Side-chain swaps in an antibody Fv against a thioredoxin domain-containing protein

The target was a thioredoxin domain-containing protein from Dikarya.

Target sequence (residues unprefixed): MPLIEKSYPAIMSAIKGSSLPKTSFLVFYSSIVDGKMWCPDCVDVEPSVREAFDGAEKPEAMLFYVGKKEEWRTPENVARVDWNVRGIPTVIKLEEGKETARVTETEILDKGKWQAFLKN

Starting Fv (heavy chain H: and light chain L:, each numbered sequentially): VH: QVQLQESGPGLVAPSQSLSITCTVSGFSLTKDTVNWVRQPPGKGLEWLGMIHKQGWKYYNSALKSRLSISKDNSKSQVFLKMNSLHTDDTARYYCARAKLKKMDYWGQGTTLTVSS VL: DIVLTQSPASLSASVGETVTITCRASGNLKNLVAWYQQKQGKSPQLLVYYASNLADGVPSRFSGSGSGTQYSLKINSLQPEDFGSYYCQHPSSSSSTFGGGTKLEIK

The two are predicted to dock like this:
């Protein structure tokens, strides 16, 4: 499946309606400002995340941009409130719509930890 | 082969400005970040700042008012400028490549002495 | 701003001994910790990154460990070439901080 942005209502609707594959992923990134993500850490992990999820034979992943810097810093941000995302980038593994694991920048950059996270 | 080499004036009077050039080879400044680090004689390492592969610049908060970092991607050069020098700025100045937050290659450093 | 406190500041040890150097942080480092070796008159060299990964060419007698706010570098069976200074480092997205260093001297 192509790795494409989904709105937050679309993500929650897919989870609630059980329309996801058994294993799926959520990717939380900073939003694009002036043609690029404003968080350098998100830029750094982007190639690894694209390699893992962007393509016809790749696991299902839903991409959510958390907002501009000001929106991200607000404690009411839906990623913080609903998913307890404390930093970006964050990738969450879902099994039958429920979180079973998550990784942040360091684990994504660490090839061994990233590969272990992507497997069952 | 990744290499970094610093080039600077060696000796500078107080209140003047420092300009150091880091010339790199074996990697592109558009793909990796470069950091500036100094070490006063007999003392530890002090991070000065960095220029991200995307062009963002970050500085040590204590020195930010006196520092400027820039680069020329086509010449493979990174520039450090420091204004209003003090004798306390006497140190060995390094540039180092960071790939995904690993400073894996360092230049040999260039010594700056700030003296009357 | 994150503060790194490295201990001990200096350490004397004999060839063949095992030593441990610690790095304590004022906040959670999320395993973004590197260790560097600096021999006298030379540039620093990366030993460990992401808390526990050995850099290429680093002997297996070096190991890094830790989580949260506390990290360690362990050197098993010290060799003559291991004497020098050691620094921990935390890189963030917008800054970097070094520990104060540990000077490892031959006893």
């Amino acid at each position: 499946m192509p790795l494409i942005e989904k709105s937050y209502p679309a993500i929650m609707s897919a989870i609630k309606g059980s329309s996801l594959p058994k294993t799926s992923f959520l990717v939380f990134y900073s939003s694009i400002v002036d043609g690029k993500m404003w968080c350098p850490d998100c830029v750094d992990v982007e190639p690894s995340v694209r390699e893992a999820f962007d393509g016809a034979e790749k696991p299902e992943a839903m991409l959510f941009y958390v907002g501009k810097k000001e929106e991200w810093r607000t404690p009411e941000n839906v990623a913080r409130v609903d998913w307890n995302v404390r930093g970006i980038p964050t990738v969450i593994k879902l099994e039958e719509g429920k979180e079973t694991a998550r990784v942040t920048e360091t684990e994504i950059l660490d090839k061994g930890k990233w590969q272990a996270f992507l497997k069952n | 082969q990744v290499q970094l080499q610093e080039s600077g004036p060696g000796l500078v009077a107080p209140s003047q400005s420092l300009s150091i050039t880091c010339t790199v080879s074996g990697f592109s400044l558009t793909k990796d970040t470069v950091n500036w680090v100094r070490q006063p004689p007999g003392k530890g390492l002090e991070w000065l700042g960095m220029i991200h592969k995307q062009g963002w610049k970050y500085y040590n908060s204590a020195l930010k008012s006196r520092l400027s970092i820039s680069k020329d991607n086509s010449k493979s050069q990174v520039f450090l400028k420091m204004n209003s020098l003090h004798t306390d700025d006497t140190a060995r100045y390094y540039c180092a490549r960071a790939k995904l937050k690993k400073m894996d290659y360092w230049g040999q450093g260039t010594t700056l002495t700030v003296s009357s | 701003d994150i503060v790194l406190t490295q201990s001990p500041a200096s350490l004397s040890a004999s060839v063949g001994e095992t030593v441990t150097i610690t790095c304590r942080a004022s906040g959670n480092l999320k395993n973004l910790v590197a260790w560097y070796q600096q021999k006298q008159g030379k540039s620093p060299q990366l030993l460990v990154y992401y808390a526990s990964n050995l850099a290429d060419g680093v002997p297996s007698r070096f190991s890094g460990s830790g989580s949260g706010t506390q990290y360690s570098l362990k050197i098993n069976s010290l060799q003559p070439e291991d004497f020098g200074s050691y620094y921990c480092q935390h890189p963030s997205s917008s800054s970097s901080t070094f520990g104060g260093g540990t000077k490892l001297e031959i006893k």

All structures and binding effects here, however plausible, were computed rather than measured.

Step 1. H:Q54→E + H:K57→T. In CDR-H2, H:Q54 lay against V43 and made a backbone hydrogen bond to K36, while H:K57 had no lasting contact. Checked in silico, the pair looked like an upgrade and became the parent. H:E54 kept the old contacts and now also leaned on K36 and formed a salt bridge with it. That charge pairing may have helped, though a contribution from H:T57, still clear of the target, could not be excluded.

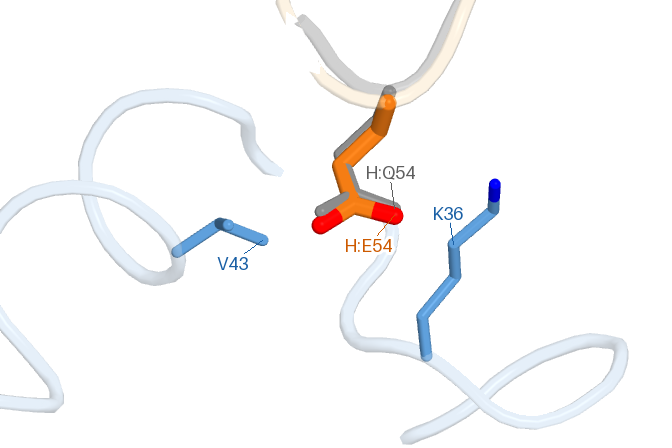
H:Q54→E beside K36 and V43, with the old side chain gray, the new one orange and target residues blue. Each close-up shows one of several predicted models, with close polar atoms joined by dashes; a bond that most other predictions lack is treated as absent in the text.

Step 2. L:L32→I + L:S93→R. L:L32 in CDR-L1 grazed E105 and T106, and L:S93 in CDR-L3 grazed P40 and D41. Engineered into the parent, the swaps greatly loosened predicted binding and were dropped. No reliable bound structure emerged. Arginine might have paired with D41, but perhaps had too little room; the differently branched isoleucine could also have been responsible.

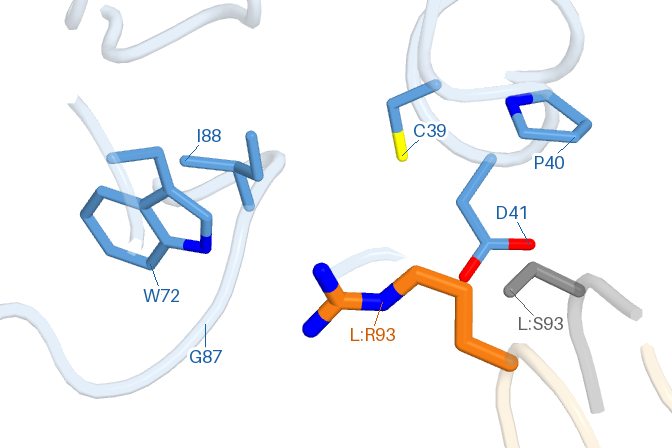
L:S93→R near C39, P40, D41, W72, G87 and I88.

Step 3. L:S95→Q. This CDR-L3 serine had no persistent contact with the target. With the swap made, predicted binding went up sharply, and the variant became the parent. The glutamine stayed off the target too, but nearby L:S93 gained a hydrogen bond to D41. H:K101 lost its nonpolar contact with E105, and L:K30 its backbone hydrogen bond to T106. The benefit was probably indirect, perhaps through a shift in CDR-L3.

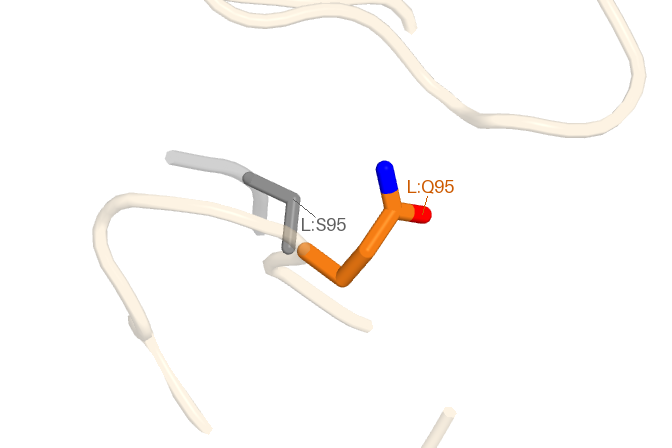
L:S95→Q, with no target residue close enough to be drawn.

Step 4. H:H52→Y + H:W56→I. In CDR-H2, H:H52 rested on P40 and hydrogen-bonded to D44, while H:W56 covered K36, P40 and V43. The swaps appeared to impair modelled binding severely, and the parent stood. The complex could not be placed with confidence. Tyrosine may have been too long to keep the bond to D44, and isoleucine too small to replace the broad indole ring.

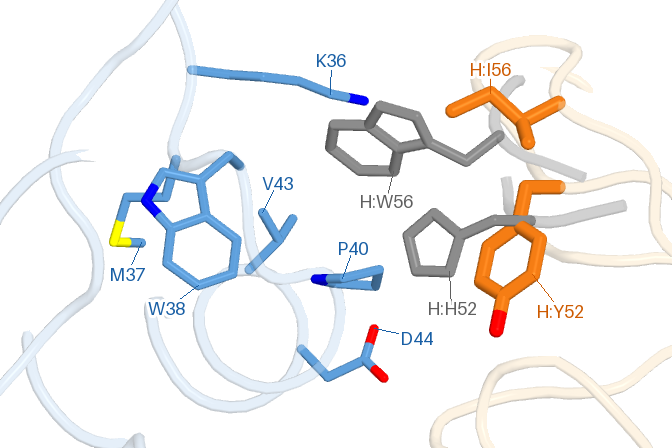
H:H52→Y + H:W56→I near K36, M37, W38, P40, V43 and D44.

Step 5. H:K101→N + L:S93→R. H:K101 in CDR-H3 formed salt bridges with D41 and E105, and L:S93 hydrogen-bonded to D41. Compared with the parent, this variant was predicted to have much lower affinity and was discarded. Its binding geometry was unresolved. Neutral asparagine could not form those salt bridges, although L:S93→R, shared with step 2, was also a suspect.

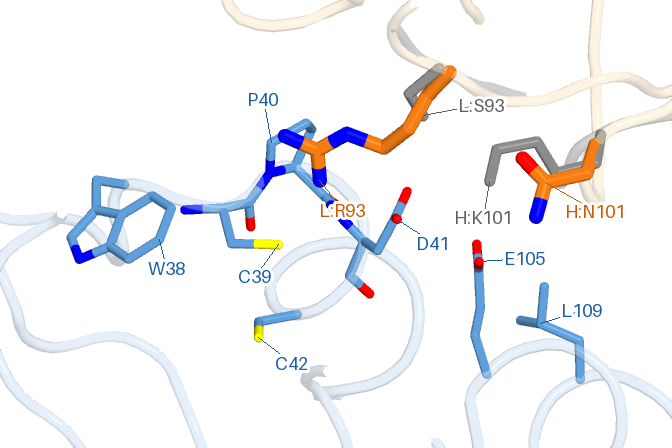
H:K101→N + L:S93→R laid onto the parent's pose, near W38, C39, P40, D41, C42, E105 and L109.

Step 6. L:Y50→F + L:N53→S. In CDR-L2, L:Y50 lay across T106, L109 and D110, and L:N53 only brushed D110. Predicted affinity was badly compromised, so neither swap was kept. No dependable pose remained to inspect. Phenylalanine retained the ring, which suggested that the tyrosine hydroxyl or the reach of the asparagine mattered beside this partly polar surface.

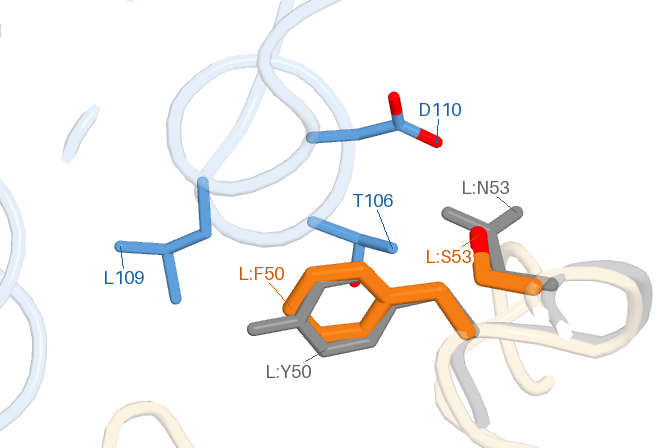
L:Y50→F + L:N53→S near T106, L109 and D110.

Step 7. H:T33→D + H:E54→L. H:T33 in CDR-H1 had no regular contact, while H:E54 touched K36 and V43 and was salt-bridged to K36. In silico, the combination came out as an upgrade and took over as the parent. H:L54 contacted only V43, H:D33 sat near the like-charged D44, and L:K30 regained its backbone hydrogen bond to T106. Leucine may have suited the nonpolar valine, but a lost salt bridge and a potential repulsion left the gain poorly explained. The bridge from step 1 was evidently dispensable in this combination.

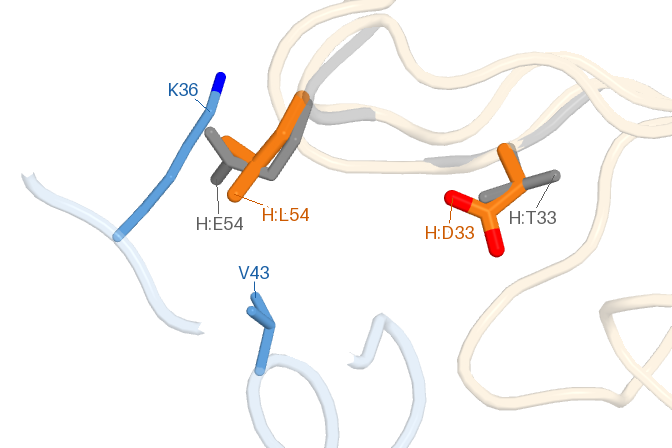
H:T33→D + H:E54→L, with K36 and V43 drawn.

Step 8. H:H52→R + H:W56→Y. H:H52 now touched V43 as well as P40 and still bonded to D44; H:W56 still spanned K36, P40 and V43. Introduced into the parent, these swaps weakened predicted binding drastically and were set aside. They gave no trustworthy pose. A positive charge near D44 and a smaller aromatic ring were not enough together, which, with step 4, suggested that shape mattered here.

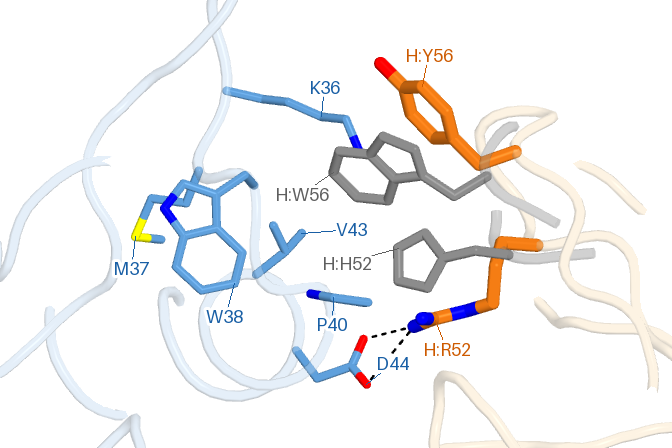
H:H52→R + H:W56→Y near K36, M37, W38, P40, V43 and D44.

Step 9. H:K101→R + L:S93→A. H:K101 by now bridged D41, D44 and E105, and L:S93 held its hydrogen bond to D41. When both were swapped, computed binding went down steeply, and the parent was retained. H:R101 preserved all the salt bridges, and L:N53 gained a hydrogen bond to D110. L:A93 touched P40 but had no hydroxyl to offer D41. That loss was the likelier cause, though arginine might also have fitted less well than lysine.

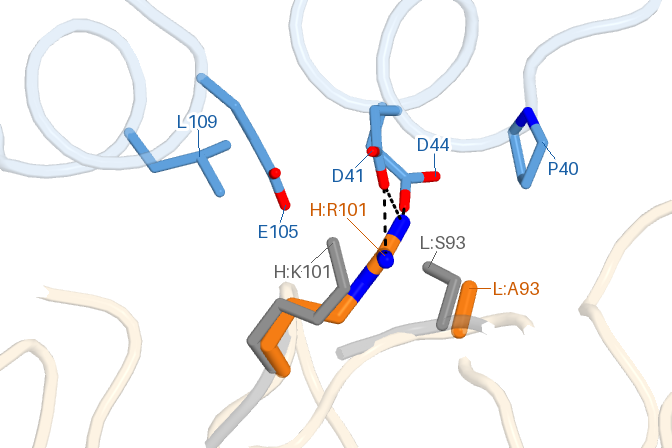
H:K101→R + L:S93→A near P40, D41, D44, E105 and L109.

Step 10. H:L100→R + L:S93→L. H:L100 in CDR-H3 nestled against D44 and L109, and L:S93 was bonded to D41. The pair appeared to do heavy damage to predicted binding and was not carried forward. H:R100 still touched L109 and hydrogen-bonded to its backbone and to S48, while L:L93 met P40. H:K101 added contact with E105 and L109, and L:N53 bonded to D110. The additions apparently did not offset the lost leucine contact with D44 and the lost bonds from L:S93 to D41 and L:K30 to T106.

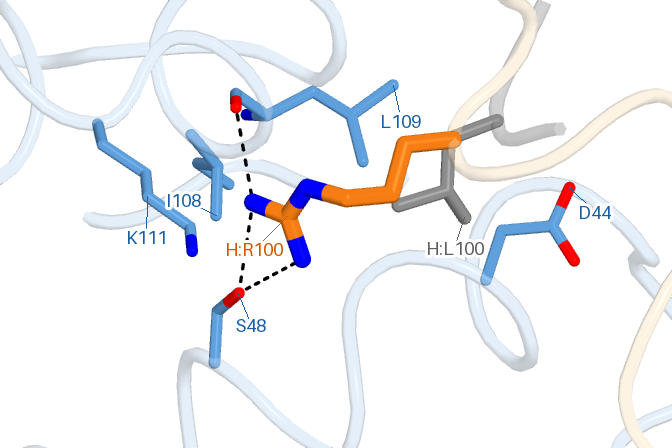
H:L100→R near D44, S48, I108, L109 and K111.

Step 11. L:N31→T + L:N53→M. L:N31 in CDR-L1 skimmed T106 and K113, and L:N53 skimmed D110. Relative to the parent, the swaps were predicted to reduce affinity, and both were dropped. The new residues made the same faint contacts, so the structure did not explain the decline.

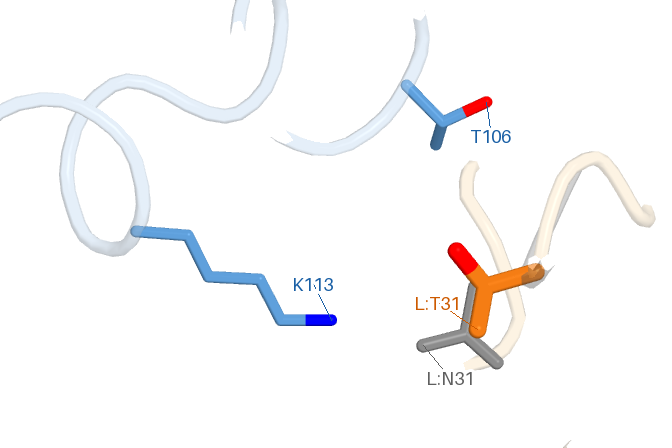
L:N31→T beside T106 and K113.

Step 12. L:N31→D + L:Y50→S. L:N31 lay at the fringe of T106 and K113, while L:Y50 covered T106, L109 and D110. Predicted affinity was severely compromised, leaving the parent in place. The bound arrangement was uncertain. Serine kept a hydroxyl without the ring, the reverse of step 6, so the whole tyrosine may have been needed. Aspartate also added negative charge near an already acidic surface.

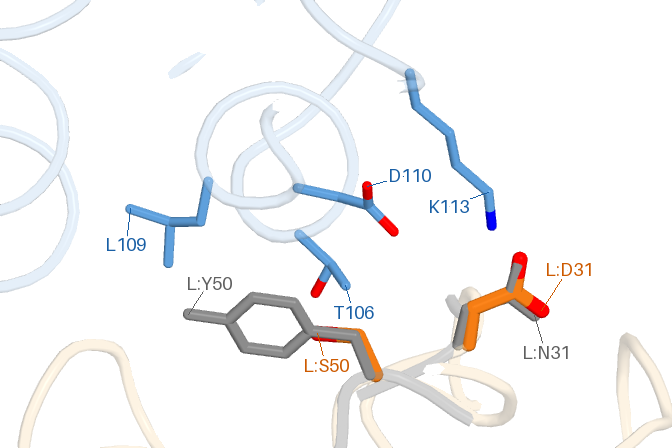
L:N31→D + L:Y50→S laid onto the parent's pose, near T106, L109, D110 and K113.

Step 13. H:W56→I + L:L32→Y. H:W56 lay over K36, P40 and V43, and L:L32 lightly touched E105 and T106. Checked computationally, the pair looked like a major downgrade and was discarded. No convincing complex was obtained. As in step 4, losing the indole surface was a plausible cause, but the bulkier tyrosine could also have crowded the interface.

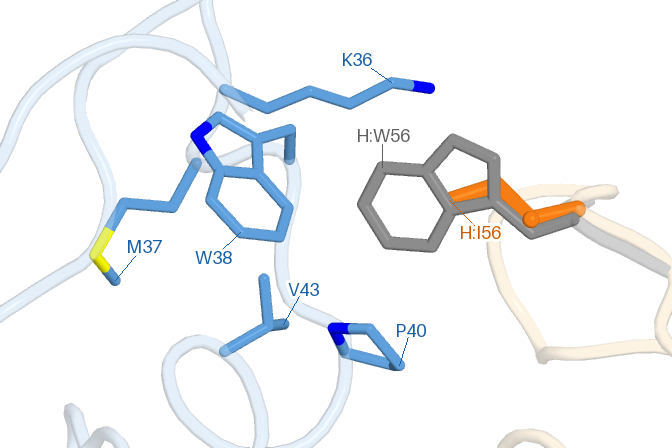
H:W56→I laid onto the parent's pose, near K36, M37, W38, P40 and V43.

Step 14. H:K101→H + L:S93→L. H:K101 paired with D41, D44 and E105, and L:S93 hydrogen-bonded to D41. Built into the parent, the swaps loosened predicted binding markedly and were not kept. The pose was again indeterminate. Histidine, shorter and mostly uncharged, probably served the acidic cluster poorly, and leucine could not replace the serine's hydrogen bond.

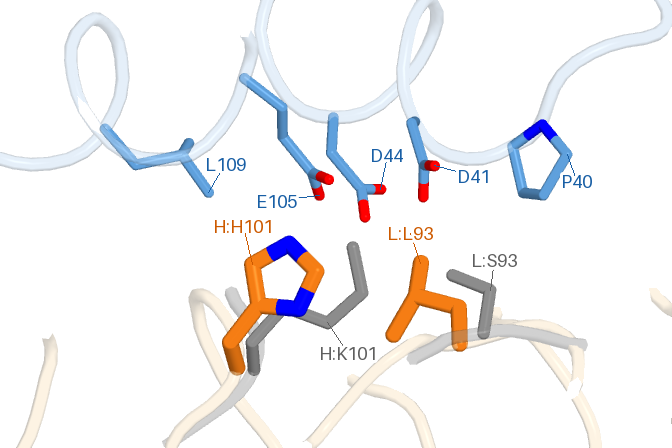
H:K101→H + L:S93→L laid onto the parent's pose, near P40, D41, D44, E105 and L109.

The best design came from step 7 and carried H:T33→D + H:Q54→L + H:K57→T + L:S95→Q. It had a confidently modelled interface and was predicted to bind far better than the start.

Final Fv: VH: QVQLQESGPGLVAPSQSLSITCTVSGFSLTKDDVNWVRQPPGKGLEWLGMIHKLGWTYYNSALKSRLSISKDNSKSQVFLKMNSLHTDDTARYYCARAKLKKMDYWGQGTTLTVSS VL: DIVLTQSPASLSASVGETVTITCRASGNLKNLVAWYQQKQGKSPQLLVYYASNLADGVPSRFSGSGSGTQYSLKINSLQPEDFGSYYCQHPSSSQSTFGGGTKLEIK

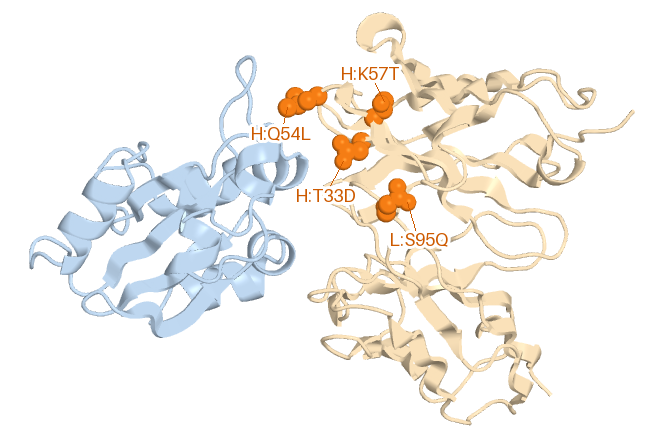
The final complex, with the target pale blue, the binder pale orange and side chains that differ from the start shown as orange spheres.

The predictions favored a binder that met the acidic helical residues D41, D44 and E105 with positive charges and hydrogen-bond donors. Lysine at H:101 reached that whole cluster, H:K53 and H:H52 engaged D44, and the small hydroxyl side chain of L:S93 bonded to D41. They also favored broad rings and nonpolar side chains alongside: H:W56 over K36, P40 and V43, H:Y58 on P40, H:L54 on V43, H:L100 against L109, and L:Y50 across T106, L109 and D110. L:K30 added a backbone hydrogen bond to T106. Glutamine at L:95, away from the target, was the only swap shown to help on its own.

The predictions argued against shrinking H:W56 or L:Y50, replacing H:H52 or H:K101, putting arginine at H:100, or removing the L:S93 hydroxyl. Even light contacts at L:N31, L:L32 and L:N53 seemed best left alone. All these losses came from paired swaps, so the case against any single one remained an inference.